Student: Which surface of the target does this binder cover?

Tutor: It covers a group of beta strands and the adjoining loops on a DUF1616 domain-containing protein from Candidatus Nomurabacteria. The second strand of the 64-residue minibinder pairs with a target strand, and its helix lies alongside. All structures and binding effects here are computed predictions, not measurements.

Student: The target sequence is MMVNIMLKVNFFHICENAILESGTNNVSLINIFENINANNFPAIHPVLRIVVGLENKNPGIYDVELVFLDEKAEILKIPAKVTIGTNGKGNWVHKIISYPIPRELTHQIKLNYEGKTIYTGYLTINNK

The starting binder is SNDDDGKNNYYLLVEDEEKEQIAEATKKDLKKFVKFFKEMAKKNKDIKLFVFKKVGDGFKKIPV

Folding the sequences together gives this model.
Amino acid sequence: MMVNIMLKVNFFHICENAILESGTNNVSLINIFENINANNFPAIHPVLRIVVGLENKNPGIYDVELVFLDEKAEILKIPAKVTIGTNGKGNWVHKIISYPIPRELTHQIKLNYEGKTIYTGYLTINNK
Amino acid sequence: SNDDDGKNNYYLLVEDEEKEQIAEATKKDLKKFVKFFKEMAKKNKDIKLFVFKKVGDGFKKIPV
């Protein structure tokens, strides 16, 4: 049997802030949102955070990539190294300052591992 | 008889300007992770590494 070493996403959130507690491996999420309002384009969202809980039975350091895109273009690409601990879990918070919003189109946020998309999140852009 | 002292839980926090991550590890795995991130920190000054050991209902920061 071929061993599948796929990385599993336990949770994926977009929020204004997050706190990793040093002693519990727990994450506090502050102001989870699924959309951004803007009335002119291009626009900038001052700050957001992507919060990801990952799981794999093999402890180690995993190379992942966040790709942000709308239907017209890639917006951002962010490589990261994430640690999966002995309990098979790792929690990761990524802060993005001046998040770009080129046009009124929904953003897909893809988490990639070894050339495969293992999760797709969505961020709706509203013209208001 | 049976010693319930067992392994102490260690927590690794790695952060830079944009990223924070935390993982729970045994001392053995922690040692490997610390070695890796110390080498990364030599190349990137922004990387900070913290290790905590669970002690009772609190935590003790361990020098790295």

What does T26E do in the loop before the binder's helix?

Tutor: It is predicted to be very damaging. Binder Thr26 rests against target Thr86 and hydrogen-bonds to it through the backbone. The glutamate design cannot be placed reliably, so its contacts are unknown, but a longer, charged side chain may fit poorly here.

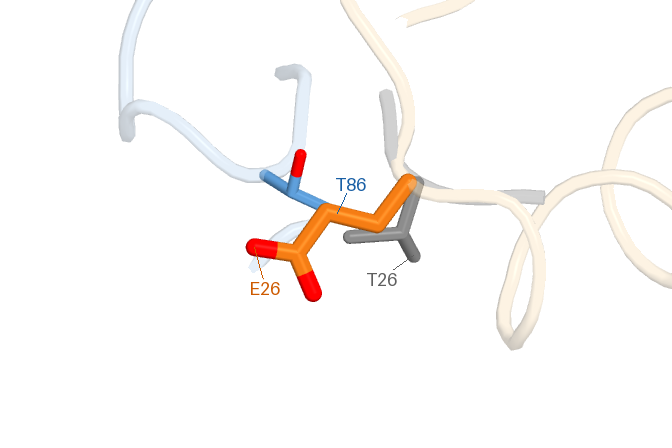
T26E beside target Thr86, with the old side chain gray, the new one orange and target residues blue. Here and below, any dashes link polar atoms that lie close in one sampled model; only those that persist from model to model count as bonds in the text.

Student: What about K19S, in the second strand?

Tutor: It is expected to help greatly, and this becomes the best design so far. The lysine hydrogen-bonds to the backbone of target Lys81 and leans on Trp92. Serine instead touches target His94, while binder Gln21 gains contact with target Trp92. Removing a positive charge near a target lysine may be the benefit.

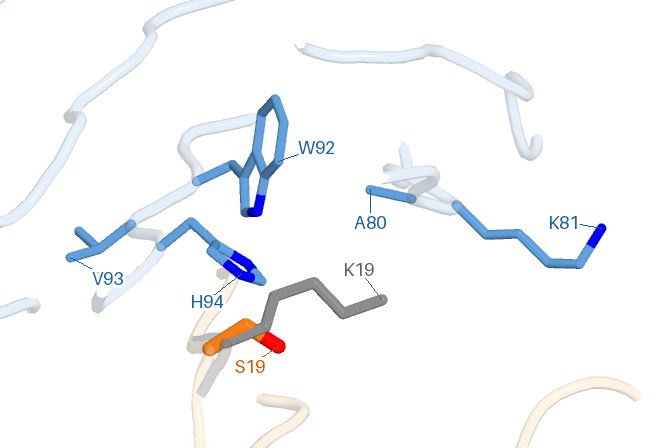
K19S with target Lys81, Trp92 and His94.

Student: With binder Ser19 kept, how does Q21I fare?

Tutor: It comes out far behind in the prediction. Binder Gln21 hydrogen-bonds to the backbone of target Lys81 and Thr83, and to the Thr83 side chain. Isoleucine lies against target Val82, Thr83 and Trp92, but its hydrocarbon side chain cannot make those bonds, which probably explains the loss.

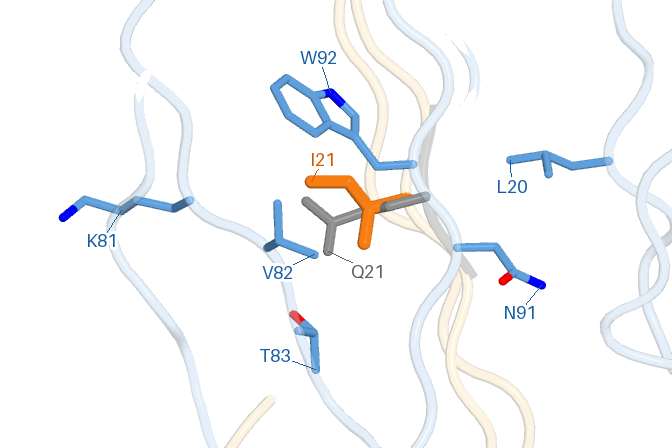
Q21I among target Lys81, Val82, Thr83 and Trp92.

Student: And Y11A/F59W, in the first and fourth strands?

Tutor: The pair is predicted to be tolerated, with no clear gain, and is not kept. Alanine gives up the tyrosine's contacts with target Gly23 and Thr24 and only grazes Asn25. Tryptophan covers target Gly23 and Asn25, where phenylalanine covers Ser22 and Gly23. New contacts from binder Ile22 and Glu24 to target Asn25 may offset the losses.

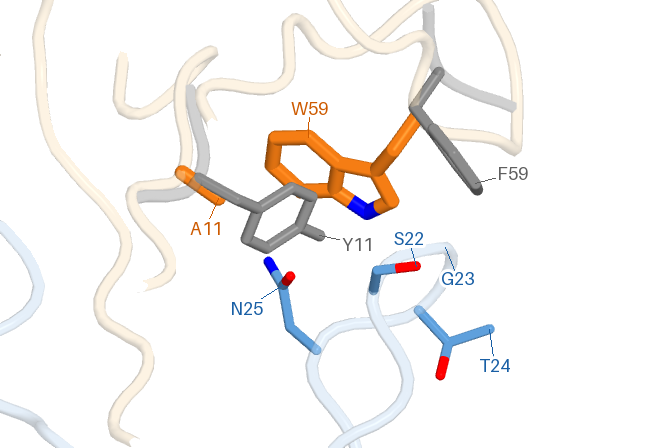
Y11A/F59W along target Ser22, Gly23, Thr24 and Asn25.

Student: What happens with E18N/F33S?

Tutor: The calculation strongly disfavors it. Binder loop position 18 keeps its backbone bond to target Lys95. In the helix, however, Phe33 spreads over target Pro59, Gly60, Ile61 and Thr83, whereas serine makes no lasting contact. Losing that ring is the likelier cause, though the substitutions are not separated.

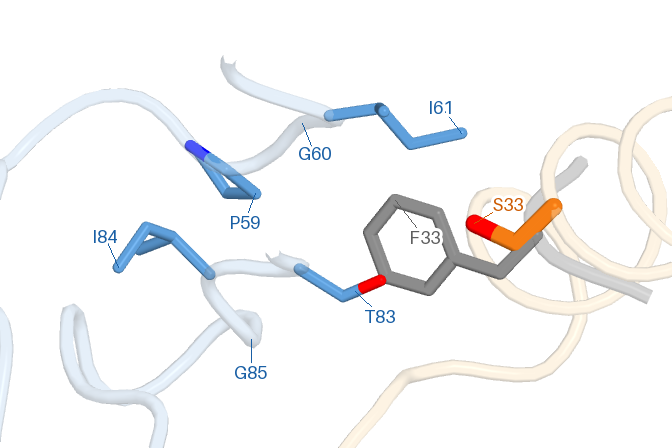
F33S facing target Pro59, Gly60, Ile61 and Thr83.

Student: How about S19N/T26L?

Tutor: It is predicted to impair binding severely. Asparagine replaces the serine's contact with target His94 by hydrogen bonds to Trp92 and His94. Leucine still touches target Thr86, but the backbone hydrogen bond there disappears. Together with T26E, that suggests a sensitive loop position, although either substitution could contribute.

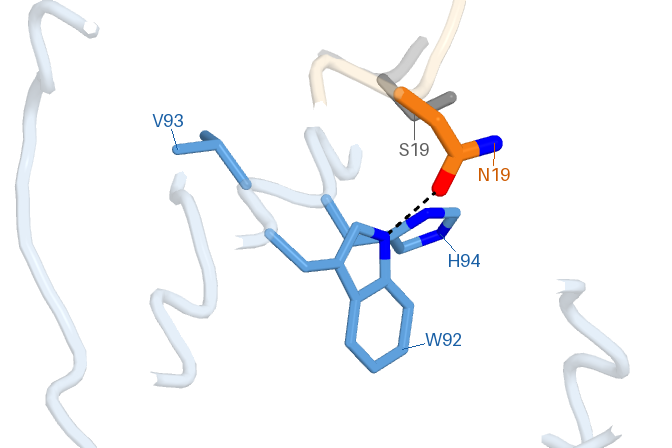
S19N beside target Trp92, Val93 and His94.

Student: What does F36G do in the helix?

Tutor: It is expected to hurt badly. Binder Phe36 lies against target Ile61 and Lys81, and glycine has no side chain to fill that space. Binder Phe33 also loses target Ile61, although binder Met40 now reaches it. Lost nonpolar packing and glycine's tendency to loosen helices are both plausible causes.

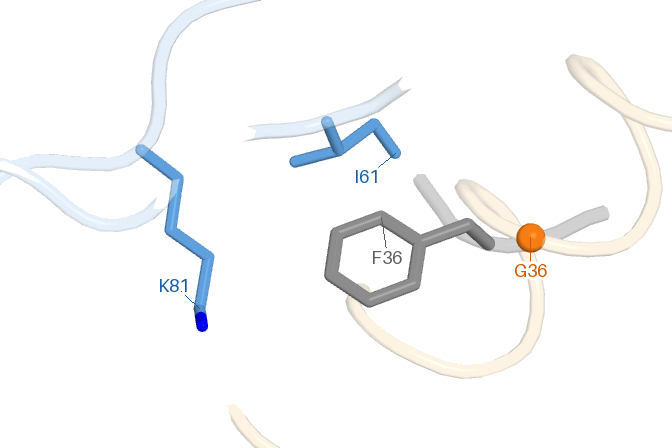
F36G opposite target Ile61 and Lys81.

Student: And I22A/F37Y, in the second strand and the helix?

Tutor: It comes out level in the prediction, so K19S alone remains the best design so far. Alanine keeps the backbone pairing with target Asn91 but loses target Leu20, which binder Leu13 picks up. Tyrosine retains the phenylalanine's contact with target Ile61 and adds a hydrogen bond to Thr83. The effects may be small or may cancel.

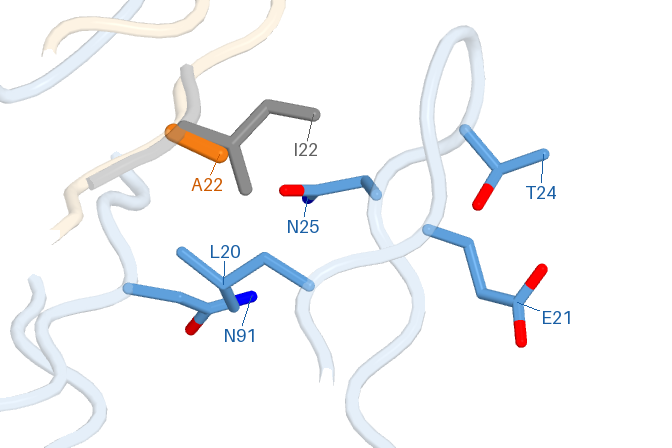
I22A near target Leu20 and Asn91.

Student: What about F52N, in the third strand?

Tutor: It is predicted to be tolerated, without enough change to be kept. The ring's packing against target Ser22 gives way to hydrogen bonds with that residue's backbone and side chain. This polar spot seems to accept either kind of partner.

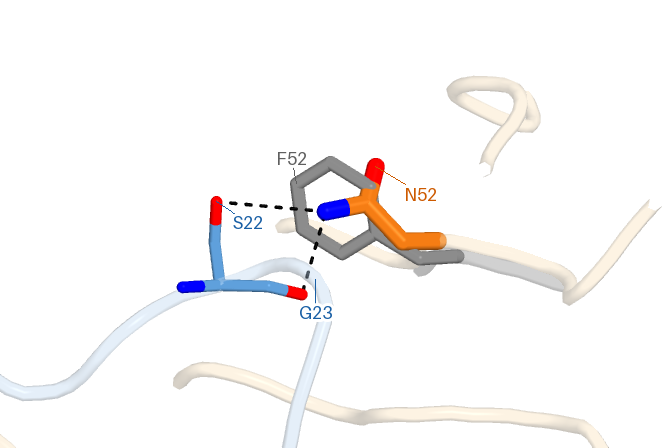
F52N next to target Ser22 and Gly23.

Student: How does E18N/E24W compare?

Tutor: It comes out behind in the prediction. Binder position 18 again keeps its backbone bond. In the second strand, tryptophan preserves the backbone pairing with target Thr86 and rests on Thr86 and Asn87, but lacks the glutamate's hydrogen bond to target Asn87 and contact with Asn25. A bulky ring may suit this polar loop poorly, though its effect is not isolated.

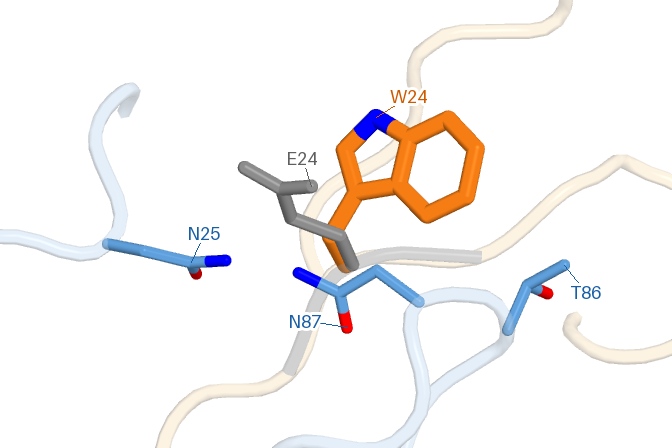
E24W with target Asn25, Thr86 and Asn87.

Student: What is the result for F37W/F59W?

Tutor: It is predicted to improve binding, and both substitutions join K19S in the best design so far. Binder Trp37 keeps target Ile61, reaches Lys81 and hydrogen-bonds to Thr83, which a phenylalanine ring cannot do. Binder Trp59 keeps target Gly23 but loses Ser22. The added contacts point to position 37, but the gain belongs to the pair.

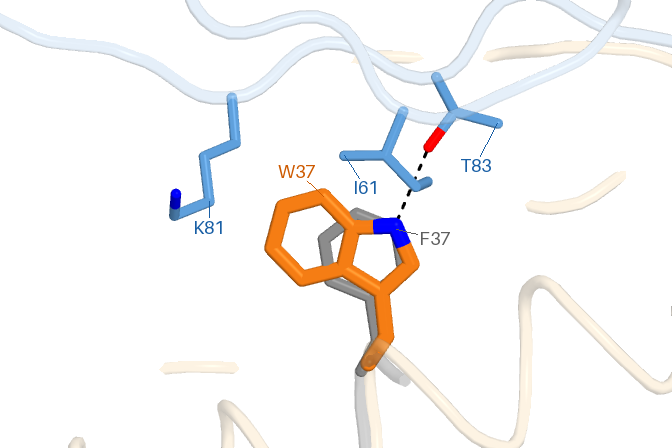
F37W facing target Ile61, Lys81 and Thr83.

Student: On that background, what does S19M do?

Tutor: The calculation is indifferent to it, and serine stays. Where serine sits against target His94, methionine only brushes Trp92, Val93 and His94. Since a long neutral side chain is acceptable, the original lysine's drawback may be its charge more than its size.

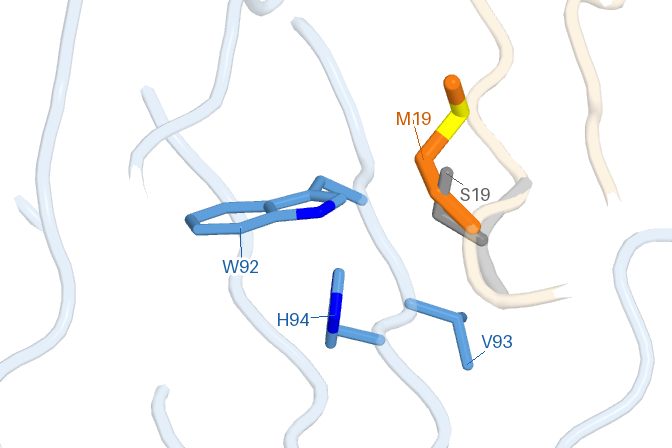
S19M near target Trp92, Val93 and His94.

Student: And Y11L/F33T?

Tutor: It is expected to hurt. Leucine retains target Asn25 but loses Gly23 and Thr24. Binder Phe33 here covers target Pro59, Gly60, Thr83 and Gly85, whereas threonine scarcely reaches Ile61 and Thr83. Binder Asp29 also loses its hydrogen bond to target Thr86, while binder Asn8 gains one. The missing helix ring is again a likely cause, though not an isolated one.

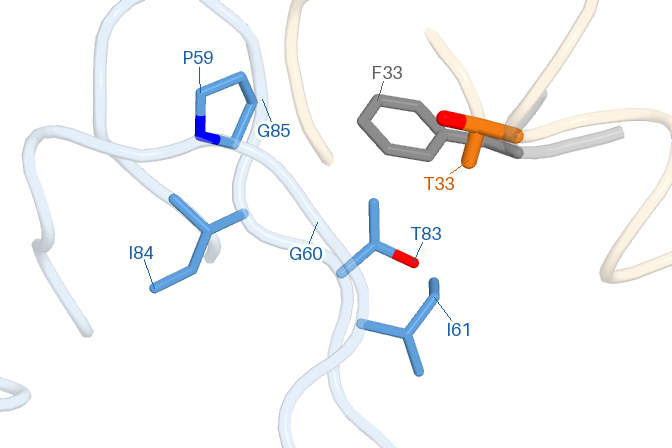
F33T opposite target Pro59, Gly60, Ile61, Thr83 and Gly85.

Student: How does N8I/Y11S fare?

Tutor: It is favored by the calculation and becomes the best design so far. At binder loop position 8, asparagine only skims target Thr86 and Asn87, while isoleucine settles against both. Serine gives up the tyrosine's contacts with target Thr24 and Asn25 but hydrogen-bonds to the Gly23 backbone. Together these gains seem to outweigh the losses, which include the bond from binder Glu24 to target Asn87.

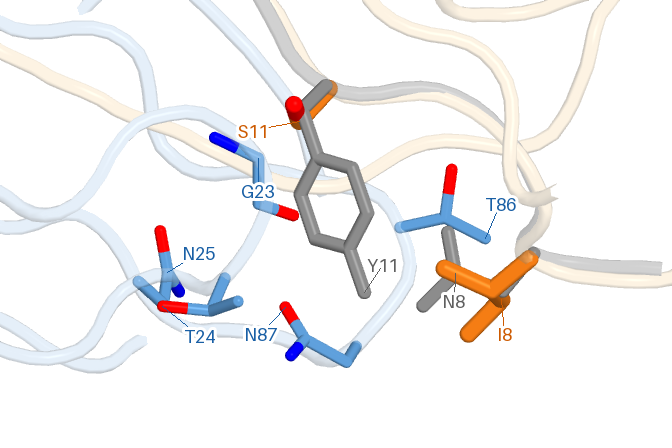
N8I/Y11S with target Gly23, Thr24, Asn25, Thr86 and Asn87.

Student: From there, what about I8V/F52Y?

Tutor: It is predicted to be neutral and is not carried forward. The shorter valine keeps target Thr86 but loses Asn87, and tyrosine covers target Ser22 and Gly23 just as phenylalanine does. Both changes are conservative, which fits the outcome.

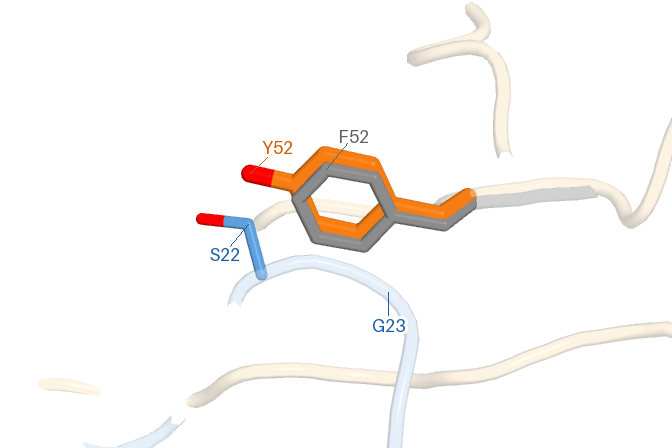
F52Y beside target Ser22 and Gly23.

Student: What happens with I8N/A25K?

Tutor: It is predicted to be very damaging. Binder Ile8 contacts target Thr86 and Asn87, and binder Ala25, in the second strand, lightly touches target Thr86. The new design has no dependable placement, so contacts cannot explain the result. Because earlier designs accommodate Asn8, suspicion falls on the long, charged Lys25, without proof.

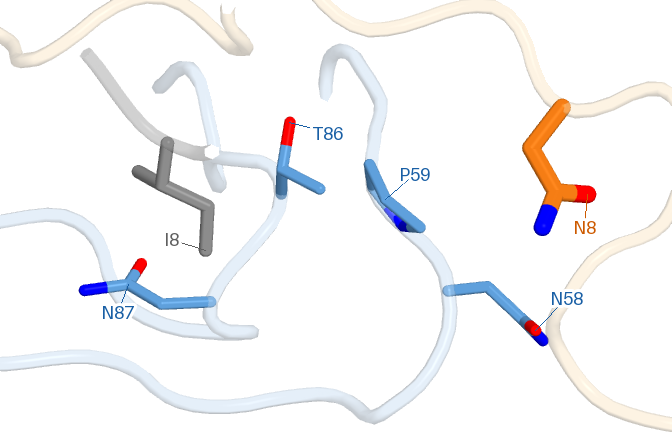
I8N laid onto the earlier design's pose, near target Thr86 and Asn87.

Student: Which design is best overall?

Tutor: The one carrying N8I/Y11S/K19S/F37W/F59W. It comes out far ahead of the start in the prediction, with a confidently modelled interface.

Its sequence is SNDDDGKINYSLLVEDEESEQIAEATKKDLKKFVKFWKEMAKKNKDIKLFVFKKVGDGWKKIPV

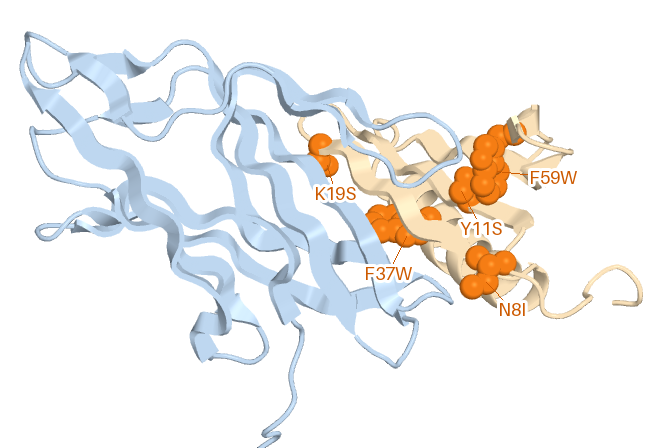
The whole final complex, with the target pale blue, the binder pale orange and side chains that differ from the start as orange spheres.

Student: So what does this target want from a binder?

Tutor: The predictions favor a strand whose backbone, at binder positions 18, 20, 22 and 24, pairs with target Lys95, Val93, Asn91 and Thr86. Along it, they favor glutamine at 21, hydrogen-bonding to target Lys81 and Thr83, and uncharged serine or methionine over lysine at 19. In the binder's helix, they favor aromatic rings at 33, 36 and 37, covering the surface around target Ile61 and Thr83.

Beside target Thr86, the predictions favor binder Thr26 and a branched nonpolar residue at 8, the latter together with Ser11. Binder position 52 is permissive, accepting a ring or an amide. The changes to avoid, by these calculations, are stripping the rings from 33 or 36, replacing Gln21 with a nonpolar residue and, less certainly, putting larger side chains at 24 through 26.